# Side-chain changes in a minibinder against a cupin

The target is a cupin from Alphaproteobacteria, possibly a single domain of the full protein.

Target sequence: MTTKAPHIFRSPNRNEYWLGERIYVRELMNSPDEPDMSLAMCRVPVGVTTQLHSLSILEWYILESGCGLMEIDGQTATMKVGDCVRIKPGQSQRITNKGKIDLIFQSICRPRFTPDTYTNLENEDES

Starting binder, a helical miniprotein of 85 residues: NKNMDAFDEAASEAVRLVDIGDVKALEKLYKEMKKKFKGKEQKKFIKVVKKYIKKRKKGLNASKETKKLRRMNLIAFYNYNQAYD

Backbone model:
Amino acid sequence: MTTKAPHIFRSPNRNEYWLGERIYVRELMNSPDEPDMSLAMCRVPVGVTTQLHSLSILEWYILESGCGLMEIDGQTATMKVGDCVRIKPGQSQRITNKGKIDLIFQSICRPRFTPDTYTNLENEDES
Amino acid sequence: NKNMDAFDEAASEAVRLVDIGDVKALEKLYKEMKKKFKGKEQKKFIKVVKKYIKKRKKGLNASKETKKLRRMNLIAFYNYNQAYD
């Protein structure tokens, strides 16, 4: 009889990176060995709106701190701590931190996020 | 790879400075990166940063460079962070 320890997914000793999406990201779990989903922690500084974009995959946000103005396909709603939002494949999205503290949320993608899933929708990048 | 980690941090900061439009700070960072990082893919990124700065100093549109830097940074970030214990 054997008991195996749980498999702990522990990211490298790095915290966060700013990405051109205008967001700080730390991957919690995103491995080819777990293709069905990925998990990230995201932080948006006060006054920042993330890049308008779409993913070809399903995404969920779970709000952990602060509050955000979520925009999906042009429709907006305020997210508060504990709220979740589903973003369907192909929907446009951006979130704005209009609060007074950092906006922190988890991003859950299914299947796992890869750069090939991401499409920038901002006209500013072309000008 | 400790040198790879340092490059990723610098590249992330470079993209941030592009996004906020701080060309002065970006030029300072560029000079530090050029001195420190000599890898083939690192030099490729740094060359695009140089082109961005050159265009901005001339008042030219640099959106191609911005898009390329953001994409390169995104790819590098996710490739690096797929290594787990």
């Amino acid at each position: 009889m054997t008991t195996k320890a749980p498999h702990i997914f522990r990211s490298p000793n790095r915290n966060e990176y700013w990405l051109g999406e205008r967001i700080y990201v730390r991957e919690l779990m995103n491995s080819p060995d777990e293709p069905d989903m990925s998990l990230a922690m995201c932080r948006v500084p006060v006054g920042v709106t993330t890049q308008l974009h779409s993913l070809s995959i399903l995404e969920w946000y779970i709000l952990e701190s602060g509050c955000g103005l979520m925009e999906i396909d042009g429709q907006t709603a305020t997210m508060k701590v504990g709220d979740c939002v589903r973003i369907k494949p192909g929907q446009s999205q951006r979130i704005t931190n209009k609060g007074k503290i950092d906006l922190i949320f988890q991003s859950i993608c299914r299947p796992r996020f890869t750069p090939d899933t991401y499409t920038n929708l901002e006209n500013e990048d072309e000008s | 790879n400790k040198n790879m980690d340092a490059f990723d941090e610098a590249a992330s900061e470079a993209v941030r400075l592009v996004d906020i439009g701080d060309v002065k700070a970006l030029e300072k960072l560029y000079k530090e990166m050029k001195k420190k990082f000599k890898g083939k893919e690192q030099k490729k990124f740094i060359k695009v940063v140089k082109k961005y700065i050159k265009k901005r100093k001339k008042g030219l549109n640099a959106s191609k460079e911005t898009k390329k830097l953001r994409r390169m940074n995104l790819i590098a970030f996710y490739n690096y962070n797929q290594a787990y214990d």

The site on the target combines strand residues, including Y17, W18, L19, R22 and E27, with loops around P12, N30 and R112 and a helical stretch at P115. It offers aromatic rings, charged groups and exposed backbone. All structures and binding outcomes here are predictions from modeled complexes, not measurements.

Each variant is made from the running best, initially the starting design. Changes always refer to binder residues.

## D19->E

Binder D19 sits in helix 1, with unknown contacts because the starting design cannot be placed reliably on the target. With D19->E, predicted affinity decreases relative to the running best. The longer acid yields no dependable pose either, so the loss is unexplained and the change is dropped.

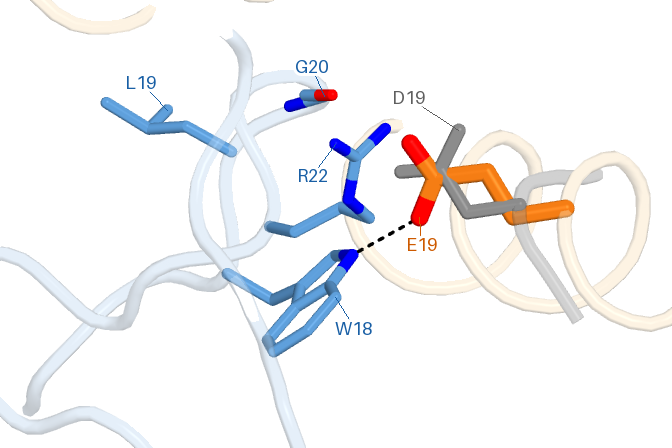
D19->E near target W18, L19 and R22, with the old side chain gray, the new one orange and target residues blue. Only one of the repeated predictions is pictured each time, with dashes for its possible hydrogen bonds; a bond that most other predictions lack is treated as absent in the text.

## Y78->W

This change enlarges an aromatic side chain in helix 4 whose partners are also undefined. Owing to Y78->W, the complex is expected to weaken. The binder's placement remains too uncertain to suggest why, and the starting design stays.

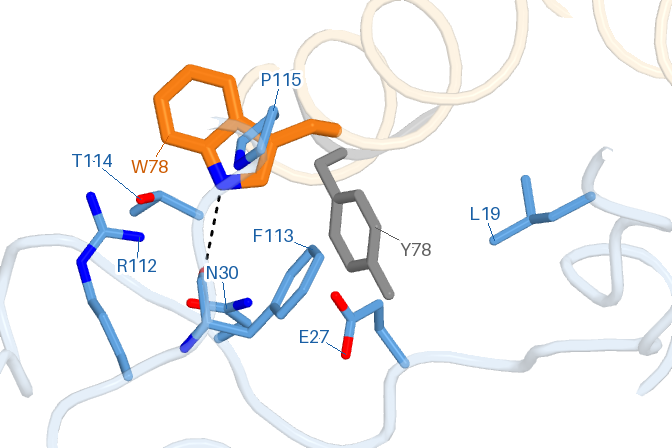
Y78->W beside target E27, R112, T114 and P115.

## D5->S + R16->Q

Two charged residues of helix 1, neither with assignable contacts, become neutral and polar. Applied to the running best, the pair disfavors predicted binding. There is still no trustworthy interface to interpret, and neither change is kept.

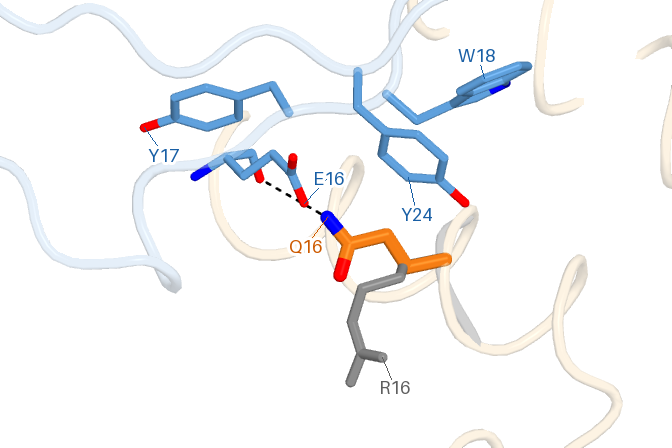
R16->Q near target Y17, W18 and Y24, with the old binder laid onto the new pose.

## D8->V + Y84->L

Aliphatic side chains replace an acid in helix 1 and a tyrosine in helix 4, both without known partners. Together they make the binder bind far better in the model, and this variant becomes the running best.

A defined pose now appears, with binder V8 against target Y17 and binder L84 against target N13. Valine plausibly suits an aromatic neighbor better than a carboxylate, which is costly to strip of water, but neither change is tested alone.

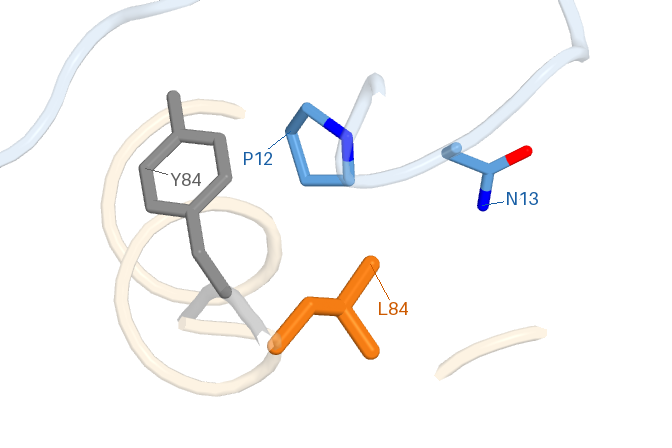
Y84->L near target P12 and N13, with the old binder superposed on the new pose.

## D19->N

Binder D19 now hydrogen-bonds to target W18 and rests against target R22. The D19->N mutant should bind far less avidly than the running best. It loses its reliable pose despite a nearly unchanged side-chain shape, which suggests that negative charge matters beside the indole and arginine. D19 stays.

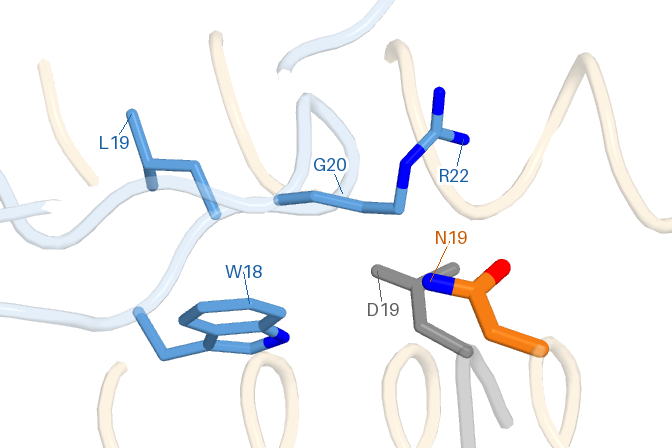
D19->N beside target W18, G20 and R22.

## N73->V + Y80->H

In helix 4, binder N73 hydrogen-bonds to the backbone of target W18, while binder Y80 only grazes target N13 and Y17. With both replaced, computed affinity falls, and the pair is discarded.

V73 merely brushes target W18 and L19, and H80 hardly reaches target N13. Valine's side chain cannot make the backbone hydrogen bond, a likely cost, although the histidine may contribute.

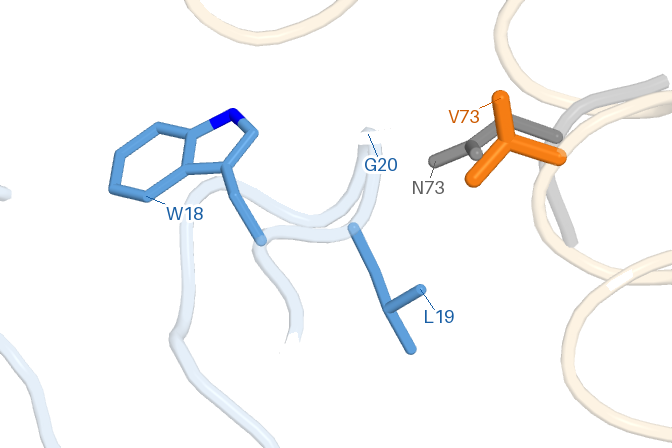
N73->V next to target W18, L19 and G20.

## R70->D

Binder R70, in helix 4, lies against target G20 with its positive charge close to that of target R22. Owing to R70->D, the modeled complex strengthens greatly, giving a new running best.

D70 keeps the contact with target G20 and adds a hydrogen bond to target Q51. The gain probably combines that bond with relief of the repulsion between arginines.

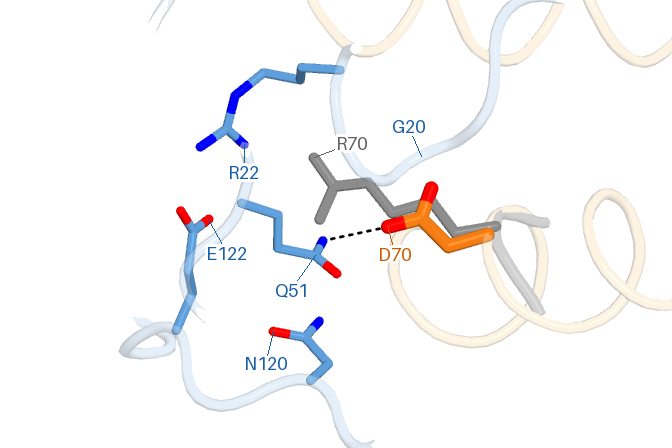
R70->D among target G20, R22 and Q51.

## F77->L

Binder F77, in helix 4, spans target Y17, L19, V25 and E27. Applied to the running best, F77->L is predicted to be roughly binding-neutral, and it is not adopted.

Leucine reaches only target Y17 and L19, while binder L74 also picks up target L19. Hydrophobic cover of these two residues may be the main job of this position.

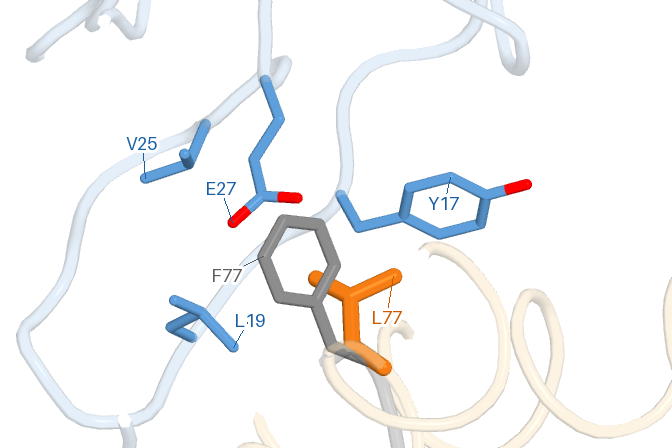
F77->L facing target Y17, L19, V25 and E27.

## L60->K + D70->L

Binder L60 is a loop residue with no lasting target contact, whereas D70 engages target G20 and Q51. These changes make the binder's predicted binding far worse, and both are dropped.

K60 finds no steady partner. L70 still meets target G20 but cannot bond to Q51, and binder D19 loses its hydrogen bond to target W18. Removing the acid is the likelier cause, though it is not isolated.

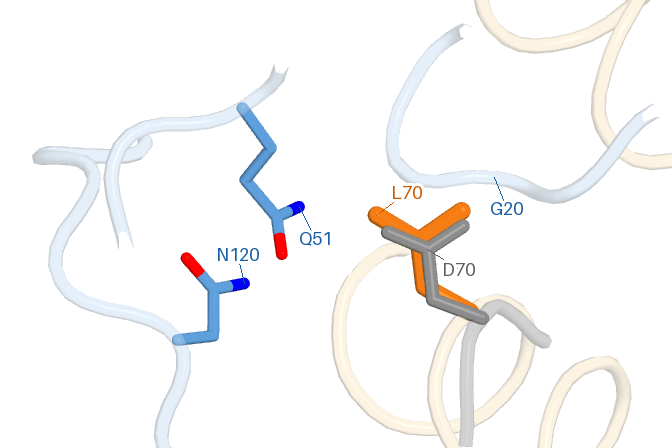
D70->L near target G20, Q51 and N120.

## D19->P + F77->Y

Binder D19 engages target W18 and R22, and F77 covers target Y17, L19, V25 and E27. The double mutant should bind much less avidly than the running best, which stands.

Y77 keeps the ring's contacts and adds hydrogen bonds to the backbone of target V25 and E27. P19, however, disengages from the target and may distort helix 1. That could outweigh any benefit of tyrosine, whose own effect is unknown.

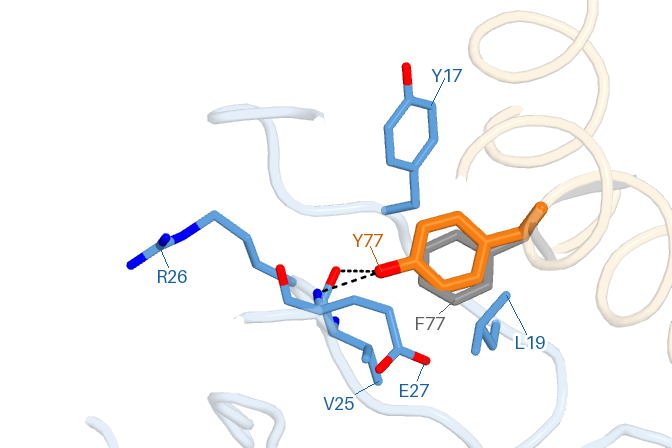
F77->Y against target Y17, L19, V25 and E27.

## R16->E + L60->F

Binder R16 leans on target W18, while L60 has no steady partner. With this pair of changes, predicted affinity decreases, so neither carries forward.

E16 still touches target W18 and gains a hydrogen bond to target Y24, and F60 remains uninvolved. Binder L84 loses target P12 and N13, so a shift in the fit may cost more than the new bond returns.

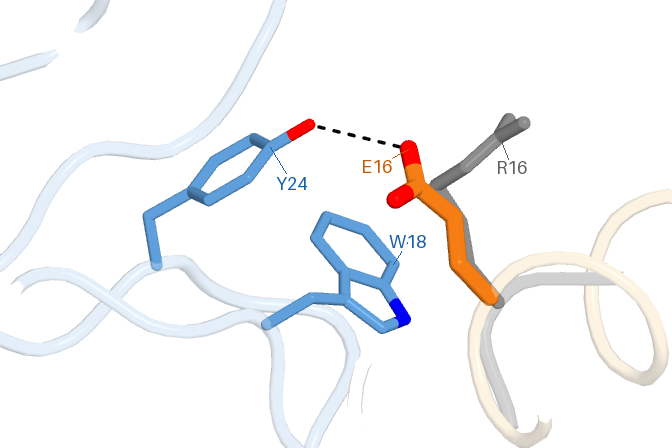
R16->E beside target W18 and Y24.

## E9->L + L74->F

Binder E9, in helix 1, skims target Y17, and L74, in helix 4, nestles against target F113, P115 and Y118. Owing to these changes, the complex is predicted to weaken sharply, and they are set aside.

L9 meets target N15 and Y17, and F74 adds target L19. Yet binder D19 no longer rests on target W18 and R22, and D70 loses its bond to target Q51. The larger ring may push these polar contacts apart, though L9 could share responsibility.

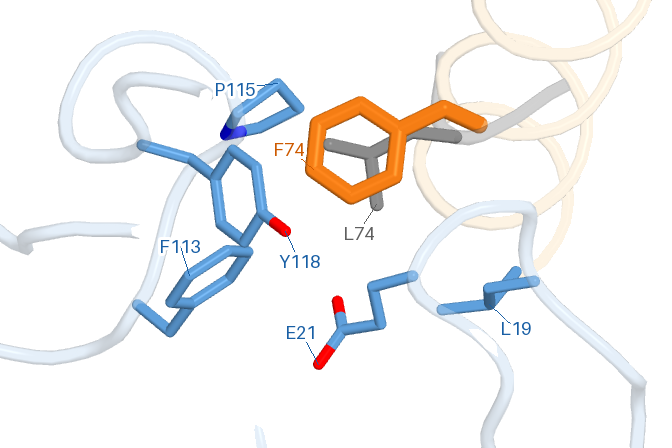
L74->F among target L19, F113, P115 and Y118.

## Q82->D + D85->N

Binder Q82, in helix 4, hydrogen-bonds to the backbone of target N30, and the terminal D85 bonds to target S31. Applied together, the changes are about neutral for computed binding, and the running best is unchanged.

D82 touches target P32 and forms a salt bridge with target R112, while N85 rests on target S31. Both original hydrogen bonds disappear, as does one from binder Y78 to target R112, so gains and losses appear to cancel.

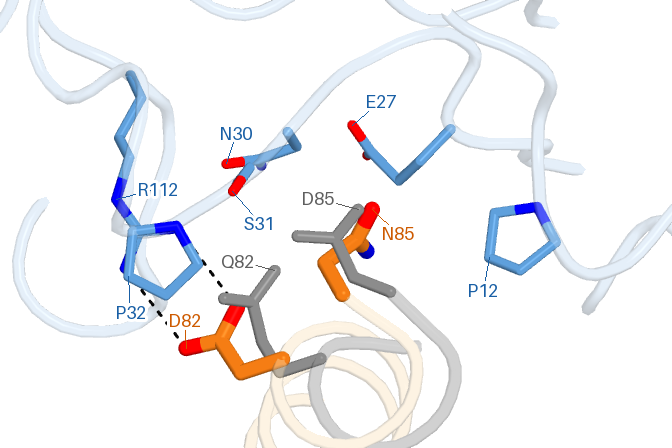
Q82->D and D85->N near target N30, S31, P32 and R112.

## Y80->M + D85->Q

Binder Y80 makes only glancing contact with target N13 and Y17, and D85 bonds to target S31. These changes make the binder bind better in the model, and both enter the running best.

M80 settles against target Y17. Q85 lies on target P12 and S31 and hydrogen-bonds to the backbone of target N30. Methionine's flexibility and glutamine's reach may each improve the fit.

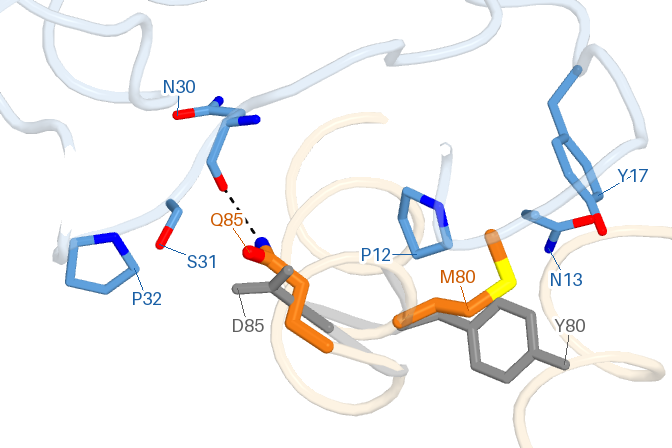
Y80->M and D85->Q with target P12, Y17, N30 and S31.

## D19->N with M80 and Q85 present

In the updated running best, binder D19 still bonds to target W18 and contacts target R22. With D19->N, predicted affinity decreases, and aspartate is retained.

N19 keeps only target R22, and binder N81 and L84 slip away from target P12. The amide again seems a poor substitute for the charged hydrogen-bond acceptor.

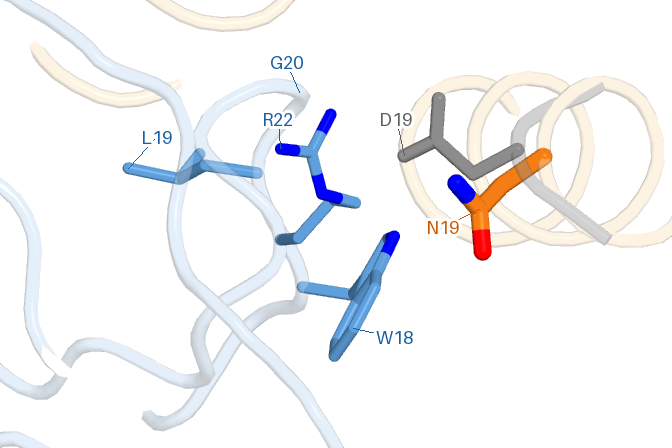
D19->N near target W18, L19 and R22.

## D5->E + S12->N

In helix 1, binder D5 has no persistent contact, while S12 fits against target Y17 and W18 and bonds to the latter's backbone. Owing to the two changes, the modeled complex weakens greatly, and neither is kept.

E5 stays unengaged, and N12 preserves the serine's contacts, but binder V15 and D19 both lose target W18. Extra bulk at position 12 probably lifts helix 1 off the tryptophan, although that change is not tested alone.

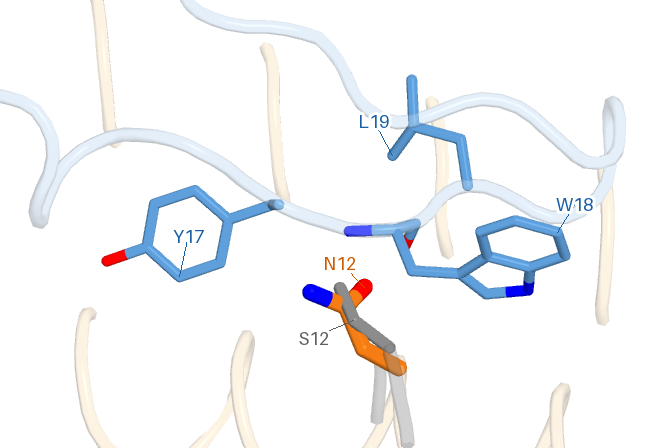
S12->N against target Y17, W18 and L19.

## L74->V

This change shortens the binder leucine that meets target F113, P115 and Y118. The mutant should bind far less avidly than the running best, so L74 stays.

V74 scarcely reaches target L19 and P115. As with E9->L + L74->F, binder D19 loses its packing and D70 its bond to target Q51. Leucine's size and shape appear to seat the wider interface.

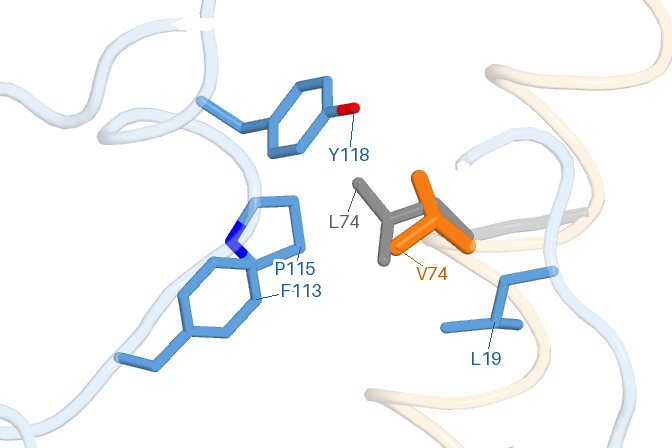
L74->V facing target L19, F113, P115 and Y118.

## D19->N + M80->Y

Binder D19 holds target W18 and R22, and M80 lies on target Y17. Applied to the running best, this pair disfavors predicted binding and is dropped.

N19 retains only target R22, and Y80 again just grazes target N13 and Y17. Since D19->N is unfavorable by itself, the result says little about methionine versus tyrosine.

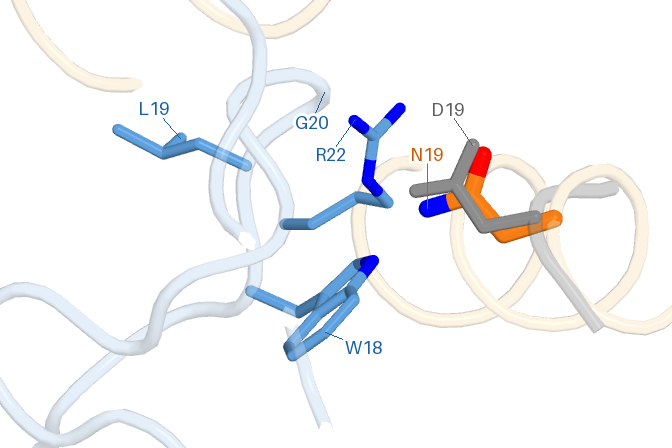
D19->N alongside target W18, G20 and R22.

## S12->Y + Q85->Y

Binder S12 sits against target Y17 and W18, and Q85 contacts target P12, N30 and S31. Tyrosine at both positions makes predicted binding far worse, and the running best stands.

Y85 keeps the glutamine's contacts and adds target P32. Y12 touches target W18 and Y24 but lacks serine's bond to the W18 backbone, and binder N73 loses its bond to that residue too. Crowding at position 12 is the likelier explanation, consistent with the asparagine variant.

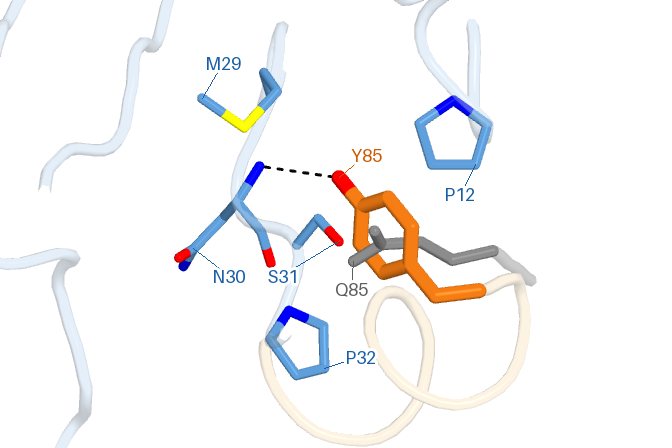
Q85->Y beside target P12, N30, S31 and P32.

## The final design and what the target wants

The best design carries D8->V + R70->D + Y80->M + Y84->L + D85->Q. It has a confidently modeled interface and is predicted to bind far better than the start.

Final sequence: NKNMDAFVEAASEAVRLVDIGDVKALEKLYKEMKKKFKGKEQKKFIKVVKKYIKKRKKGLNASKETKKLDRMNLIAFYNMNQALQ

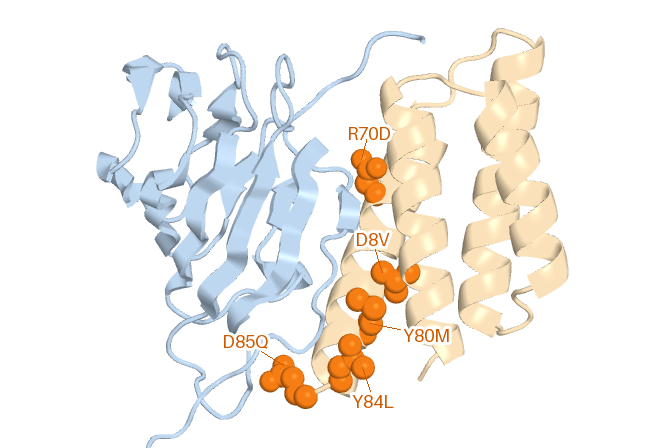
The final complex, with the target pale blue, the binder pale orange and side chains that differ from the start as orange spheres.

The predictions favor two binder helices gathered around target Y17, W18 and L19. On helix 1, they favor a small hydrophobic residue at position 8, serine at 12 bonding to the target backbone, and V15 and R16 against target W18. Aspartate is preferred at 19, beside target W18 and R22, and every variant replacing it fares worse.

On helix 4, they favor aspartate at 70 near target R22 and Q51, a hydrogen-bonding asparagine at 73, and leucine at 74 against target F113, P115 and Y118. Position 77 accepts phenylalanine or leucine. Binder R71 forms a salt bridge with target D116, though it is never varied, and Y78 bonds to target R112. Binder M80, L84 and Q85 complete the interface, supported, like V8, only by paired changes.

The predictions argue against positive charge near target R22, a shorter side chain at binder position 74, and probably added bulk at 12 or 74. In these models, new local contacts do not pay when they loosen the hold on target W18.